# Tuning a helical minibinder against an acyl-CoA N-acyltransferase

The target, an acyl-CoA N-acyltransferase from Eubacteriales: MLAHKDYKVDQARPDDAAAMLHFWQGIPGLGIGQGDDEESLQLFMARNPSTCLVIRDAEGLIGTVLAGFDGRRGYIYHLAVHQDYQRKGYGQTLLNRAILELQTLGARKMHLFILRDNPTAAAFYERQGWQNRHDIQVFSWDTGR

The starting design, a 78-residue minibinder: NELRDELERLFRAMNRLLREAYERELFELGNFFFRLYRDYERRYRRAVAAGDDAELEDIIREARRSIAELEDELRRRQ

Predicted complex (target, then binder):
Amino acid sequence: MLAHKDYKVDQARPDDAAAMLHFWQGIPGLGIGQGDDEESLQLFMARNPSTCLVIRDAEGLIGTVLAGFDGRRGYIYHLAVHQDYQRKGYGQTLLNRAILELQTLGARKMHLFILRDNPTAAAFYERQGWQNRHDIQVFSWDTGR
Amino acid sequence: NELRDELERLFRAMNRLLREAYERELFELGNFFFRLYRDYERRYRRAVAAGDDAELEDIIREARRSIAELEDELRRRQ
């Protein structure tokens, strides 16, 4: 077997949106929600060109992260690694790269959201040093269009 | 505050070096030093909140050492 090698972290581009949607559908436990359509993702990546990152092998995507800075806070979405590539540091790499890019843009605080029934993701972020917040609530408004 | 200004300068330097490590596909090196960088930032926020200048000075010394070590690792692996 060939020796382990790391794959390059690249900037995701709006043209990657369809590939990302396909990639995420193949990831057990990853939730796909509102705003996860091709047009919305293209808009997100166009607005956040330096903080949306991918890792690819010869066959396609092996990891993603979509991060954004709205001028006040950074946000991390869709941190995902292909099942065959998990536990090899790619999730850490994508997350750490997104954090460094957000810091360069001026973000001093960053948020992410995890469904309550996903303790594996919660444990991962806690090991990475993220604080689980119990002092705030999230309120949502569905536009219904 | 001079100590805070120096630490923020060091954090920007570490950010730049870590980005280089990742750009060069040195993920294990990058992830290792990112953990140190994160721990320095956490300690920095606590020290600022507590007015603990002695801790700020300790963090500066440790961050400078980490920067030098990371620079050496990047150079050795060219």

The site centred on a target helix bearing Thr93, Asn96, Arg97, Leu100 and Gln103, flanked by the N-terminal loop around Tyr7 and a helix end at Gln128. The binder met it with two helices and their connecting loop.

Every structure and effect here was predicted, with no input from measured binding. Each variant was built on the best design so far, called the reference, and compared with it.

## 1. F27L and R38P

This variant was predicted to bind less avidly than the starting design. The binder's Phe27 had rested against target Tyr7, Val9, Tyr90 and Thr93; leucine lost the first two and picked up Asp6. Pro38 gave up arginine's hydrogen bond to the backbone of target Gln128. Proline also lacks the backbone NH that a helix needs, so either swap could have been responsible.

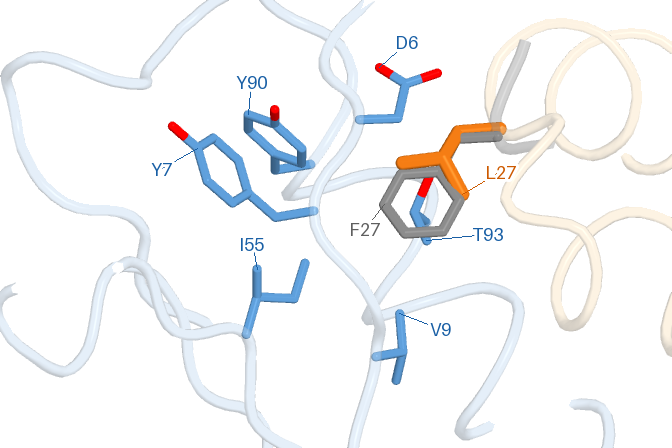
F27L near target Tyr7, Val9, Tyr90 and Thr93, with the old side chain gray, the new one orange and target residues blue. Here and below, any dashes link polar atoms that lie close in one sampled model; only those that persist from model to model count as bonds in the text.

## 2. E2P and R38A

In the model, these swaps seemed not to matter for binding. Binder position 2 had no steady target contact either way. Ala38 lost the hydrogen bond to target Gln128 at no apparent cost, suggesting that this bond was dispensable. The starting design remained the reference.

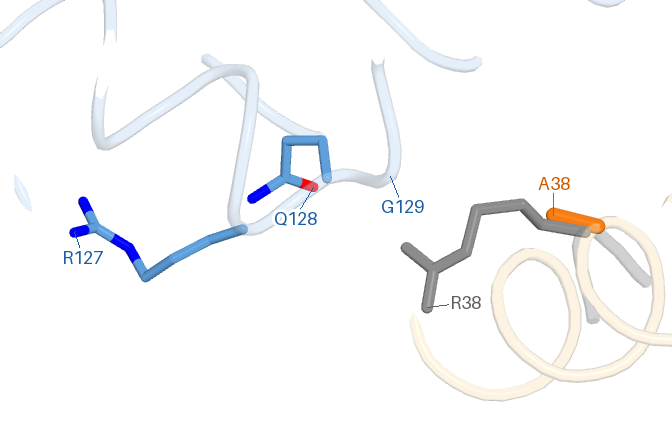
R38A beside target Arg127, Gln128 and Gly129.

## 3. E23D and F27N

Grafting this pair onto the reference improved its predicted grip. The binder's Glu23 had made no lasting contact, but the shorter Asp23 formed a salt bridge with target Arg97. Asn27 traded the ring's contacts with target Val9 and Tyr90 for a hydrogen bond to the backbone of Tyr7, a natural partner for a small amide. Either new interaction could explain the gain, and both swaps were carried forward.

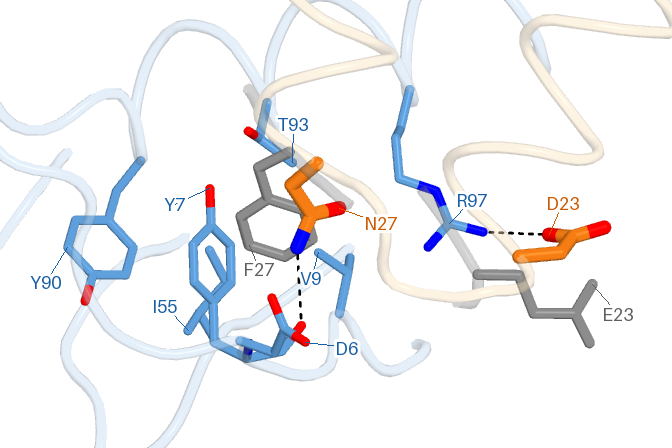
F27N and E23D, with target residues including Tyr7, Thr93 and Arg97.

## 4. R19N and N31T

Once these swaps were made, the binder was expected to hold on more loosely. Its Asn31 had hydrogen-bonded to target Thr93, Asn96 and the Gly89 backbone. Threonine, shorter and branched, kept only the contact with Gln92. Binder Asn19 found a hydrogen bond to target Arg97 but lost arginine's links to Glu101 and Thr104. The dismantled network at position 31 was a plausible cause, though not an isolated one.

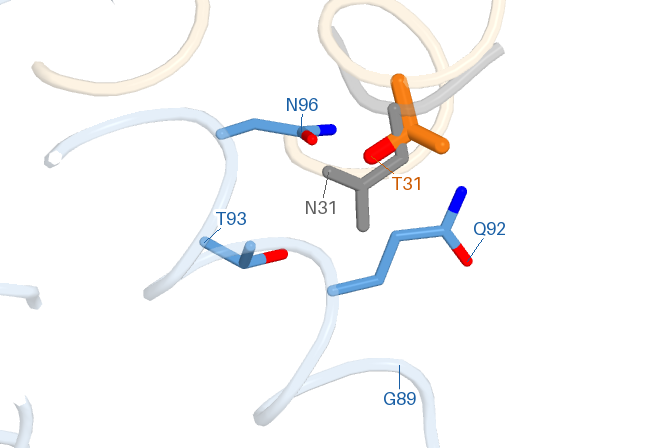
N31T among target Gly89, Gln92, Thr93 and Asn96.

## 5. N27L and R38L

The modelled variant was likely to bind less avidly than the reference. Binder Leu27 lay against target Tyr90 and Thr93, but its hydrocarbon side chain could not hydrogen-bond to the Tyr7 backbone. Leu38 only grazed the target. Since alanine had been tolerated at 38, suspicion fell mainly on position 27.

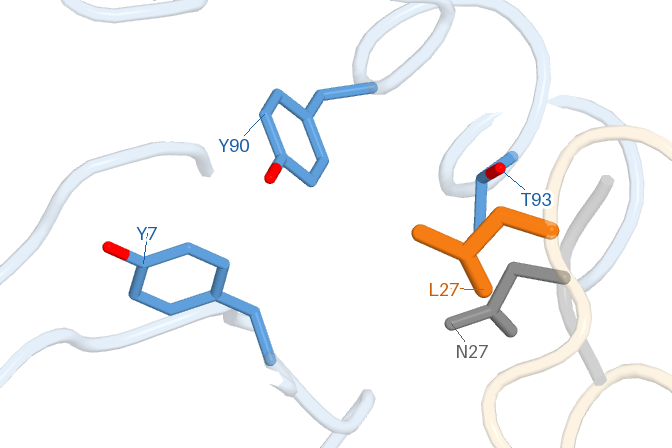
N27L beside target Tyr7, Tyr90 and Thr93.

## 6. E28A and R38M

These swaps seemed to hurt predicted binding. Binder position 28 only brushed the target's N-terminal loop, before and after. Met38 lost arginine's hydrogen bonds to the backbone of target Gln128 and Gly129, and binder Asn27 no longer nestled against target Tyr7. Given the earlier tolerance of Ala38, the contacts did not clearly explain the decline.

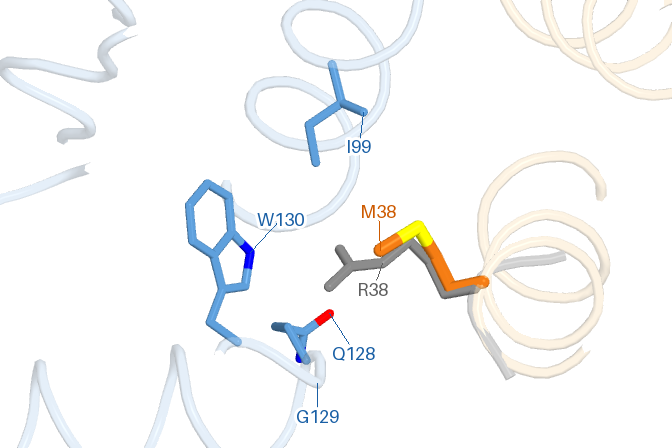
R38M near target Ile99, Gln128, Gly129 and Trp130.

## 7. L18I and R45S

Adding this pair left the computed grip about the same. The binder's Leu18 had leaned on target Leu100, which isoleucine only skimmed. Position 45 had no steady partner in either form. Some slack at binder position 18 appeared acceptable, and the reference stayed.

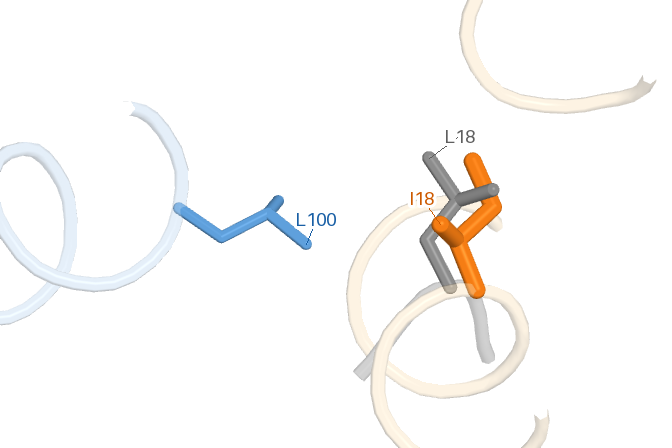
L18I next to target Leu100.

## 8. R4I and R38A

With these swaps, the binder was predicted to grip about as tightly as the reference. Its position 4 made no steady contact before or after. Ala38 again dropped the hydrogen bonds around target Gln128 without an evident penalty. Neither swap was kept.

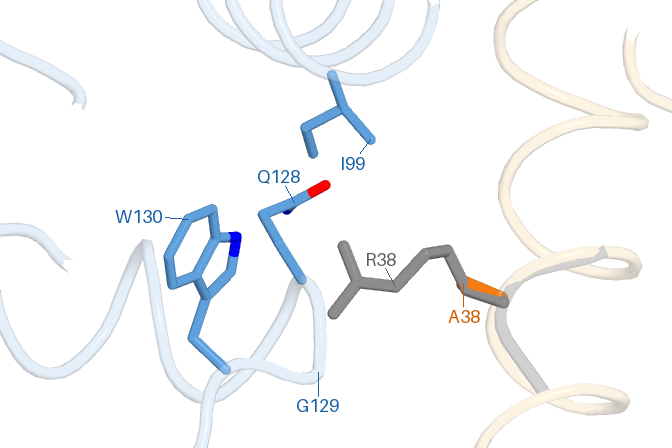
R38A with target Ile99, Gln128, Gly129 and Trp130.

## 9. Y22T and F34H

This variant was predicted to bind far less avidly, and no trustworthy pose emerged. The binder's Tyr22 had covered target Thr93, Asn96, Arg97 and Leu100, hydrogen-bonding to Asn96. Its Phe34 had covered target Asn96, Ile99 and Leu100. Threonine is much smaller than tyrosine and histidine more polar than phenylalanine, so the pair probably stripped the interface of its hydrophobic centre.

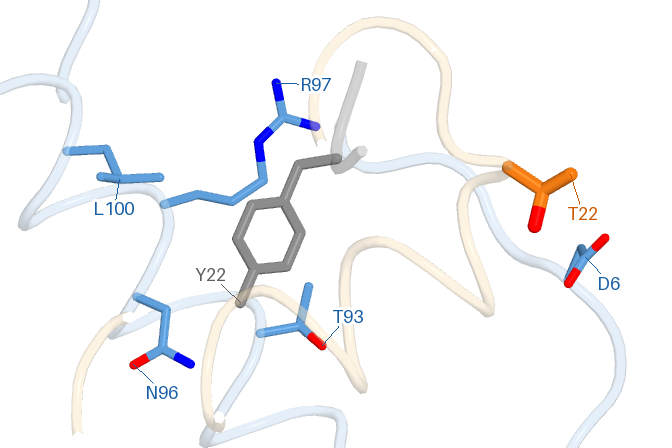
Y22T laid onto the earlier design's pose, near target Thr93, Asn96, Arg97 and Leu100.

## 10. E25G and F34Q

The prediction for this pair was a large loss of binding. Binder Gln34 hydrogen-bonded to target Gln103 but abandoned the Ile99 and Leu100 patch, and the pose shifted. Gly25 lost most of glutamate's contact with target Tyr7 and Lys8 and may have loosened the binder's loop. A new hydrogen bond apparently could not make up for these losses.

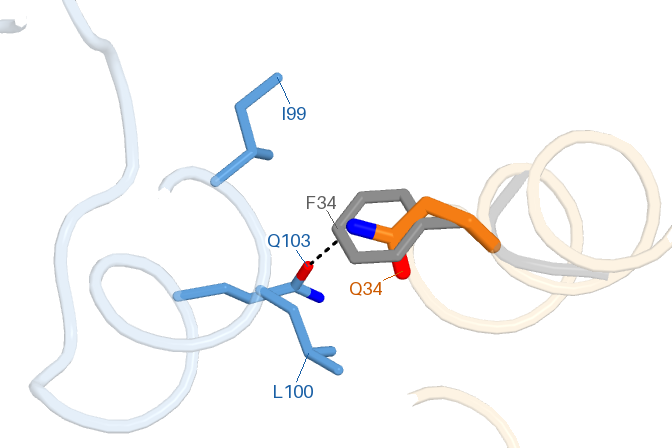
F34Q, with the old binder laid onto the new pose, by target Ile99, Leu100 and Gln103.

## 11. F34G and R35P

Grafting these onto the reference greatly loosened its modelled grip. Neither binder Gly34 nor Pro35 kept a steady contact, and the binder's Tyr22 lost hold of target Asn96. Besides removing the ring, the swaps placed two helix-unfriendly residues side by side, so poorer packing and a weaker helix could both have contributed.

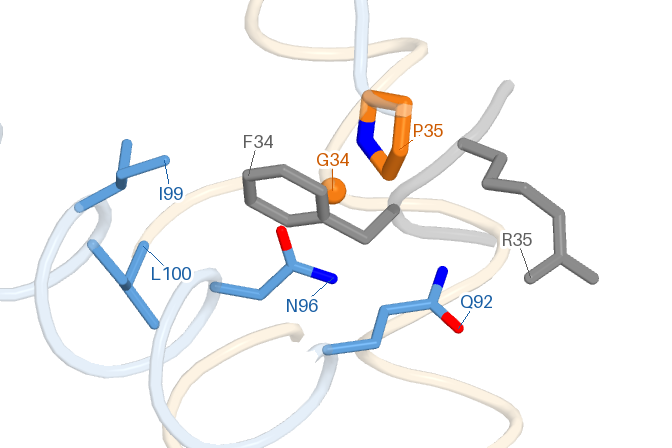
F34G and R35P facing target Gln92, Asn96, Ile99 and Leu100.

## 12. R19I and F34R

Once this pair was in, the predicted hold was far weaker, with no reliable pose. Binder Ile19 could not supply arginine's salt bridge to target Glu101. Arg34 put a charge where phenylalanine had covered target Ile99 and Leu100. Every variant so far without Phe34 had fared very poorly, pointing to that ring, although a second swap always came along.

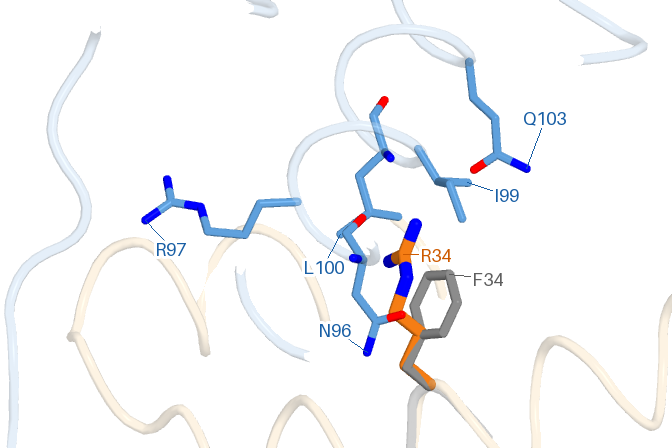
F34R laid onto the earlier design's pose, near target Asn96, Ile99, Leu100 and Gln103.

## 13. R24M and E25S

This variant was likely to bind more avidly than the reference, according to the model. Binder position 24 had no steady contact either way. Ser25 met target Asp6, whereas glutamate had lain against Tyr7 and Lys8; a small, neutral residue may sit more comfortably near that acid.

Further along, binder Asn15 gained hydrogen bonds to target Thr104 and the Leu100 backbone, while binder Arg19 left target Glu101 and approached the like-charged Arg97. Neither swap could be credited alone, and both joined the reference.

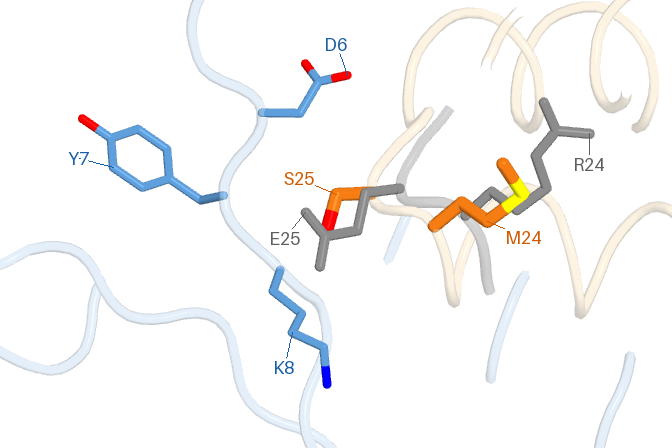
E25S and R24M near target Asp6, Tyr7 and Lys8.

## 14. R19Y and R35M

These swaps seemed to hurt computed binding severely. Binder Tyr19 looked well connected, lying across target Arg97, Leu100 and Glu101, with hydrogen bonds that included Glu101 and Thr104. But the binder's Asn15 lost its bonds to target Leu100, Gln103 and Thr104, and Met35, like arginine, hardly reached the target. The bulky ring may have displaced a more valuable network one helical turn away.

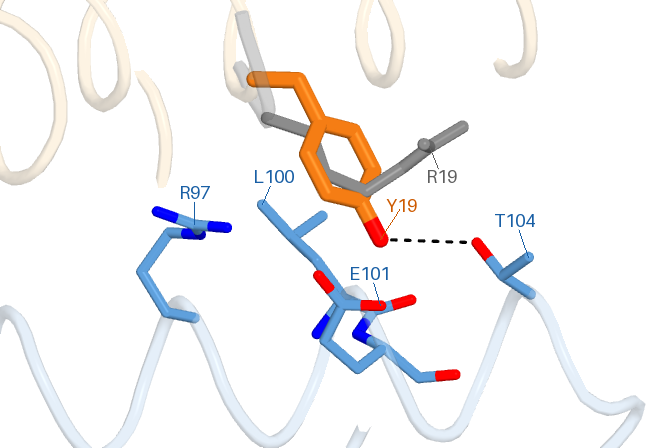
R19Y against target Arg97, Leu100, Glu101 and Thr104.

## 15. N15Q and L18I

Introducing this pair loosened the predicted grip. Binder Gln15 kept the hydrogen bond to target Gln103 but lost those to Thr104 and the Leu100 backbone. Ile18 still touched target Leu100. Because L18I had been tolerated earlier, the likelier cause was glutamine's extra methylene putting its amide out of position.

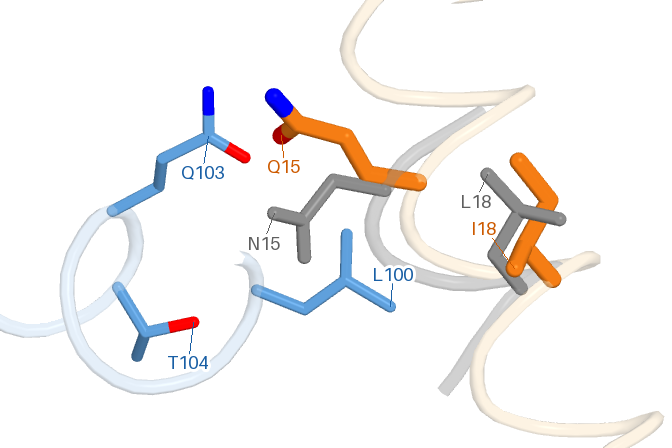
N15Q and L18I beside target Leu100, Gln103 and Thr104.

## 16. N27Y and R38E

With these swaps in place, the binder was expected to grip more loosely. Its Tyr27 hydrogen-bonded to the backbone of target Tyr7 and Val9 and reached Tyr90, but lost asparagine's contacts with Asp6. Glu38 let go of target Gln128 and brought a negative charge near the end of a target helix, where backbone carbonyls favor positive partners. Broader contact at 27 did not yield a better design in this pairing.

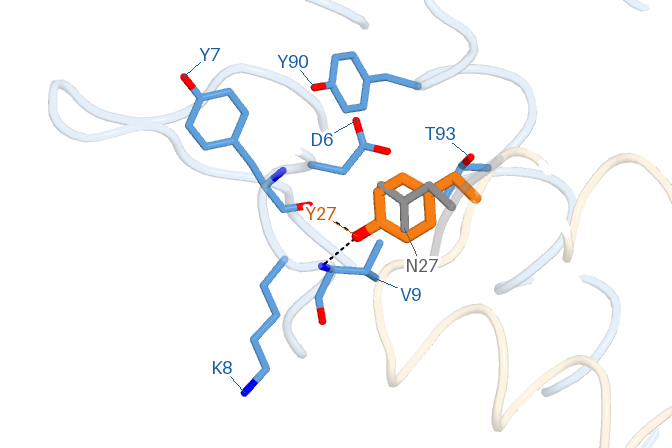
N27Y among target Asp6, Tyr7, Val9, Tyr90 and Thr93.

## 17. F34Y and E41D

This variant was predicted to bind less avidly than the reference. Binder Tyr34 retained target Asn96 and Leu100 but lost Ile99, perhaps because its hydroxyl suited that nonpolar spot poorly. The shorter Asp41 no longer hydrogen-bonded to target Gln103. The decline was milder than with other replacements of Phe34, consistent with a benzene ring doing useful work there.

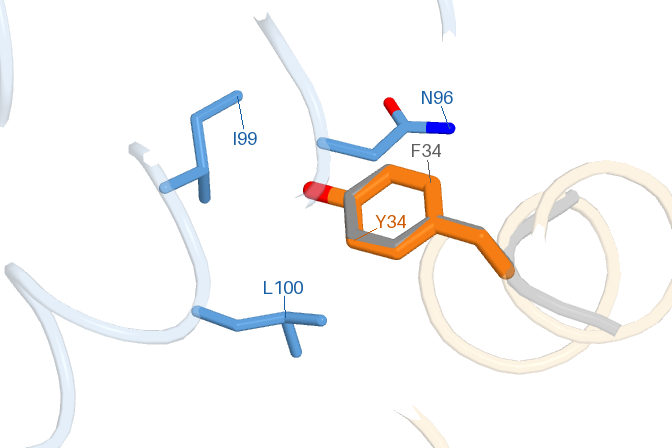
F34Y against target Asn96, Ile99 and Leu100.

## 18. N15Q and D23N

This pair seemed to weaken modelled binding. Binder Gln15 still touched target Leu100 but made none of asparagine's hydrogen bonds. Asn23, similar in shape to aspartate but uncharged, lost the salt bridge and only grazed target Arg97. Both swaps removed polar links, so their shares could not be separated.

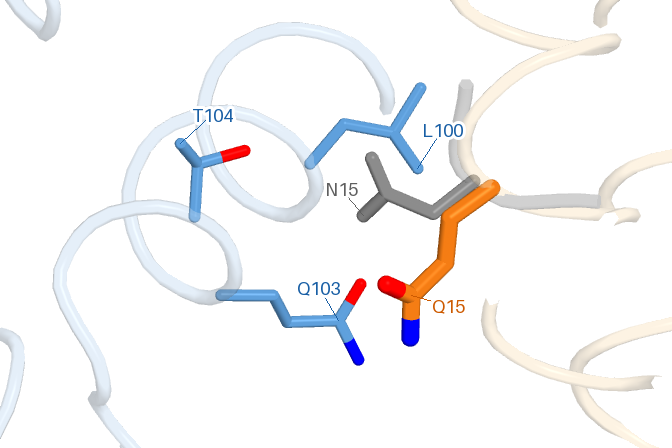
N15Q near target Leu100, Gln103 and Thr104.

## 19. L26D and R38A

Grafting these onto the reference loosened its predicted grip. The binder's Leu26 had just brushed target Asp6, and Asp26 made no steady contact. Binder Asn27 lost its bond to target Tyr7, and binder Asn15 its bonds to target Gln103 and Thr104. Ala38 again released target Gln128, but it had been tolerated twice, making L26D the likelier cause, perhaps through repulsion from Asp6 or a disturbed binder loop.

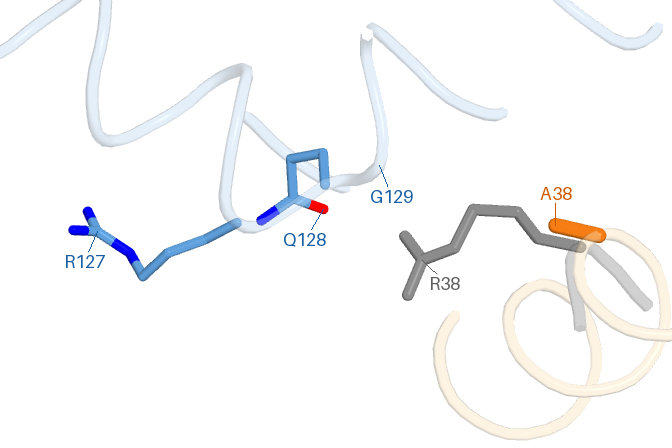
R38A alongside target Arg127, Gln128 and Gly129.

## What this target wants

The best design was variant 13, which carried E23D, R24M, E25S and F27N. It was predicted to bind far better than the start, with a confidently modelled interface.

Its sequence: NELRDELERLFRAMNRLLREAYDMSLNELGNFFFRLYRDYERRYRRAVAAGDDAELEDIIREARRSIAELEDELRRRQ

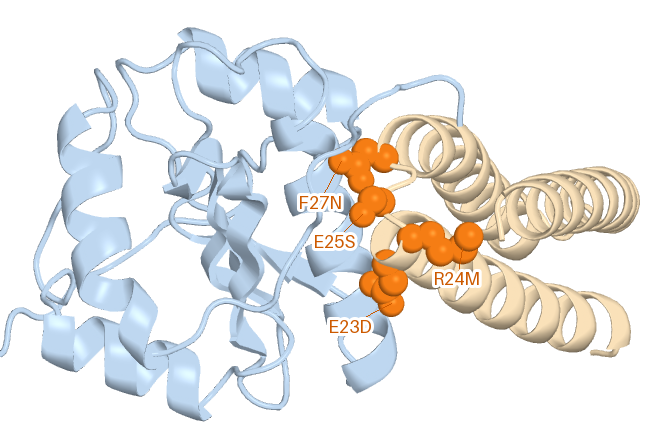
The final complex, with the target pale blue, the binder pale orange and side chains that differ from the start as orange spheres.

The predictions favored an aromatic centre over the target's Asn96, Ile99 and Leu100. The evidence was strongest for phenylalanine at binder position 34, with Tyr22 alongside and Leu18 in a more forgiving supporting role.

Around that centre, they favored short polar side chains on the binder: Asn15 for target Leu100, Gln103 and Thr104; Asp23 for target Arg97; Asn27 for the target's Tyr7 backbone; and Asn31 for target Gly89, Thr93 and Asn96. Ser25 sat by target Asp6, and the longer Glu41 reached target Gln103. Binder Arg38 could give way to alanine, although variants with other replacements there fared worse.

The predictions argued against small, polar or charged residues at binder position 34, a longer amide at 15, replacing Arg19, an acid at 26, and proline within the second helix. Since swaps always came in pairs, these preferences remain inferences. Well-placed contacts appeared to matter more than plentiful ones.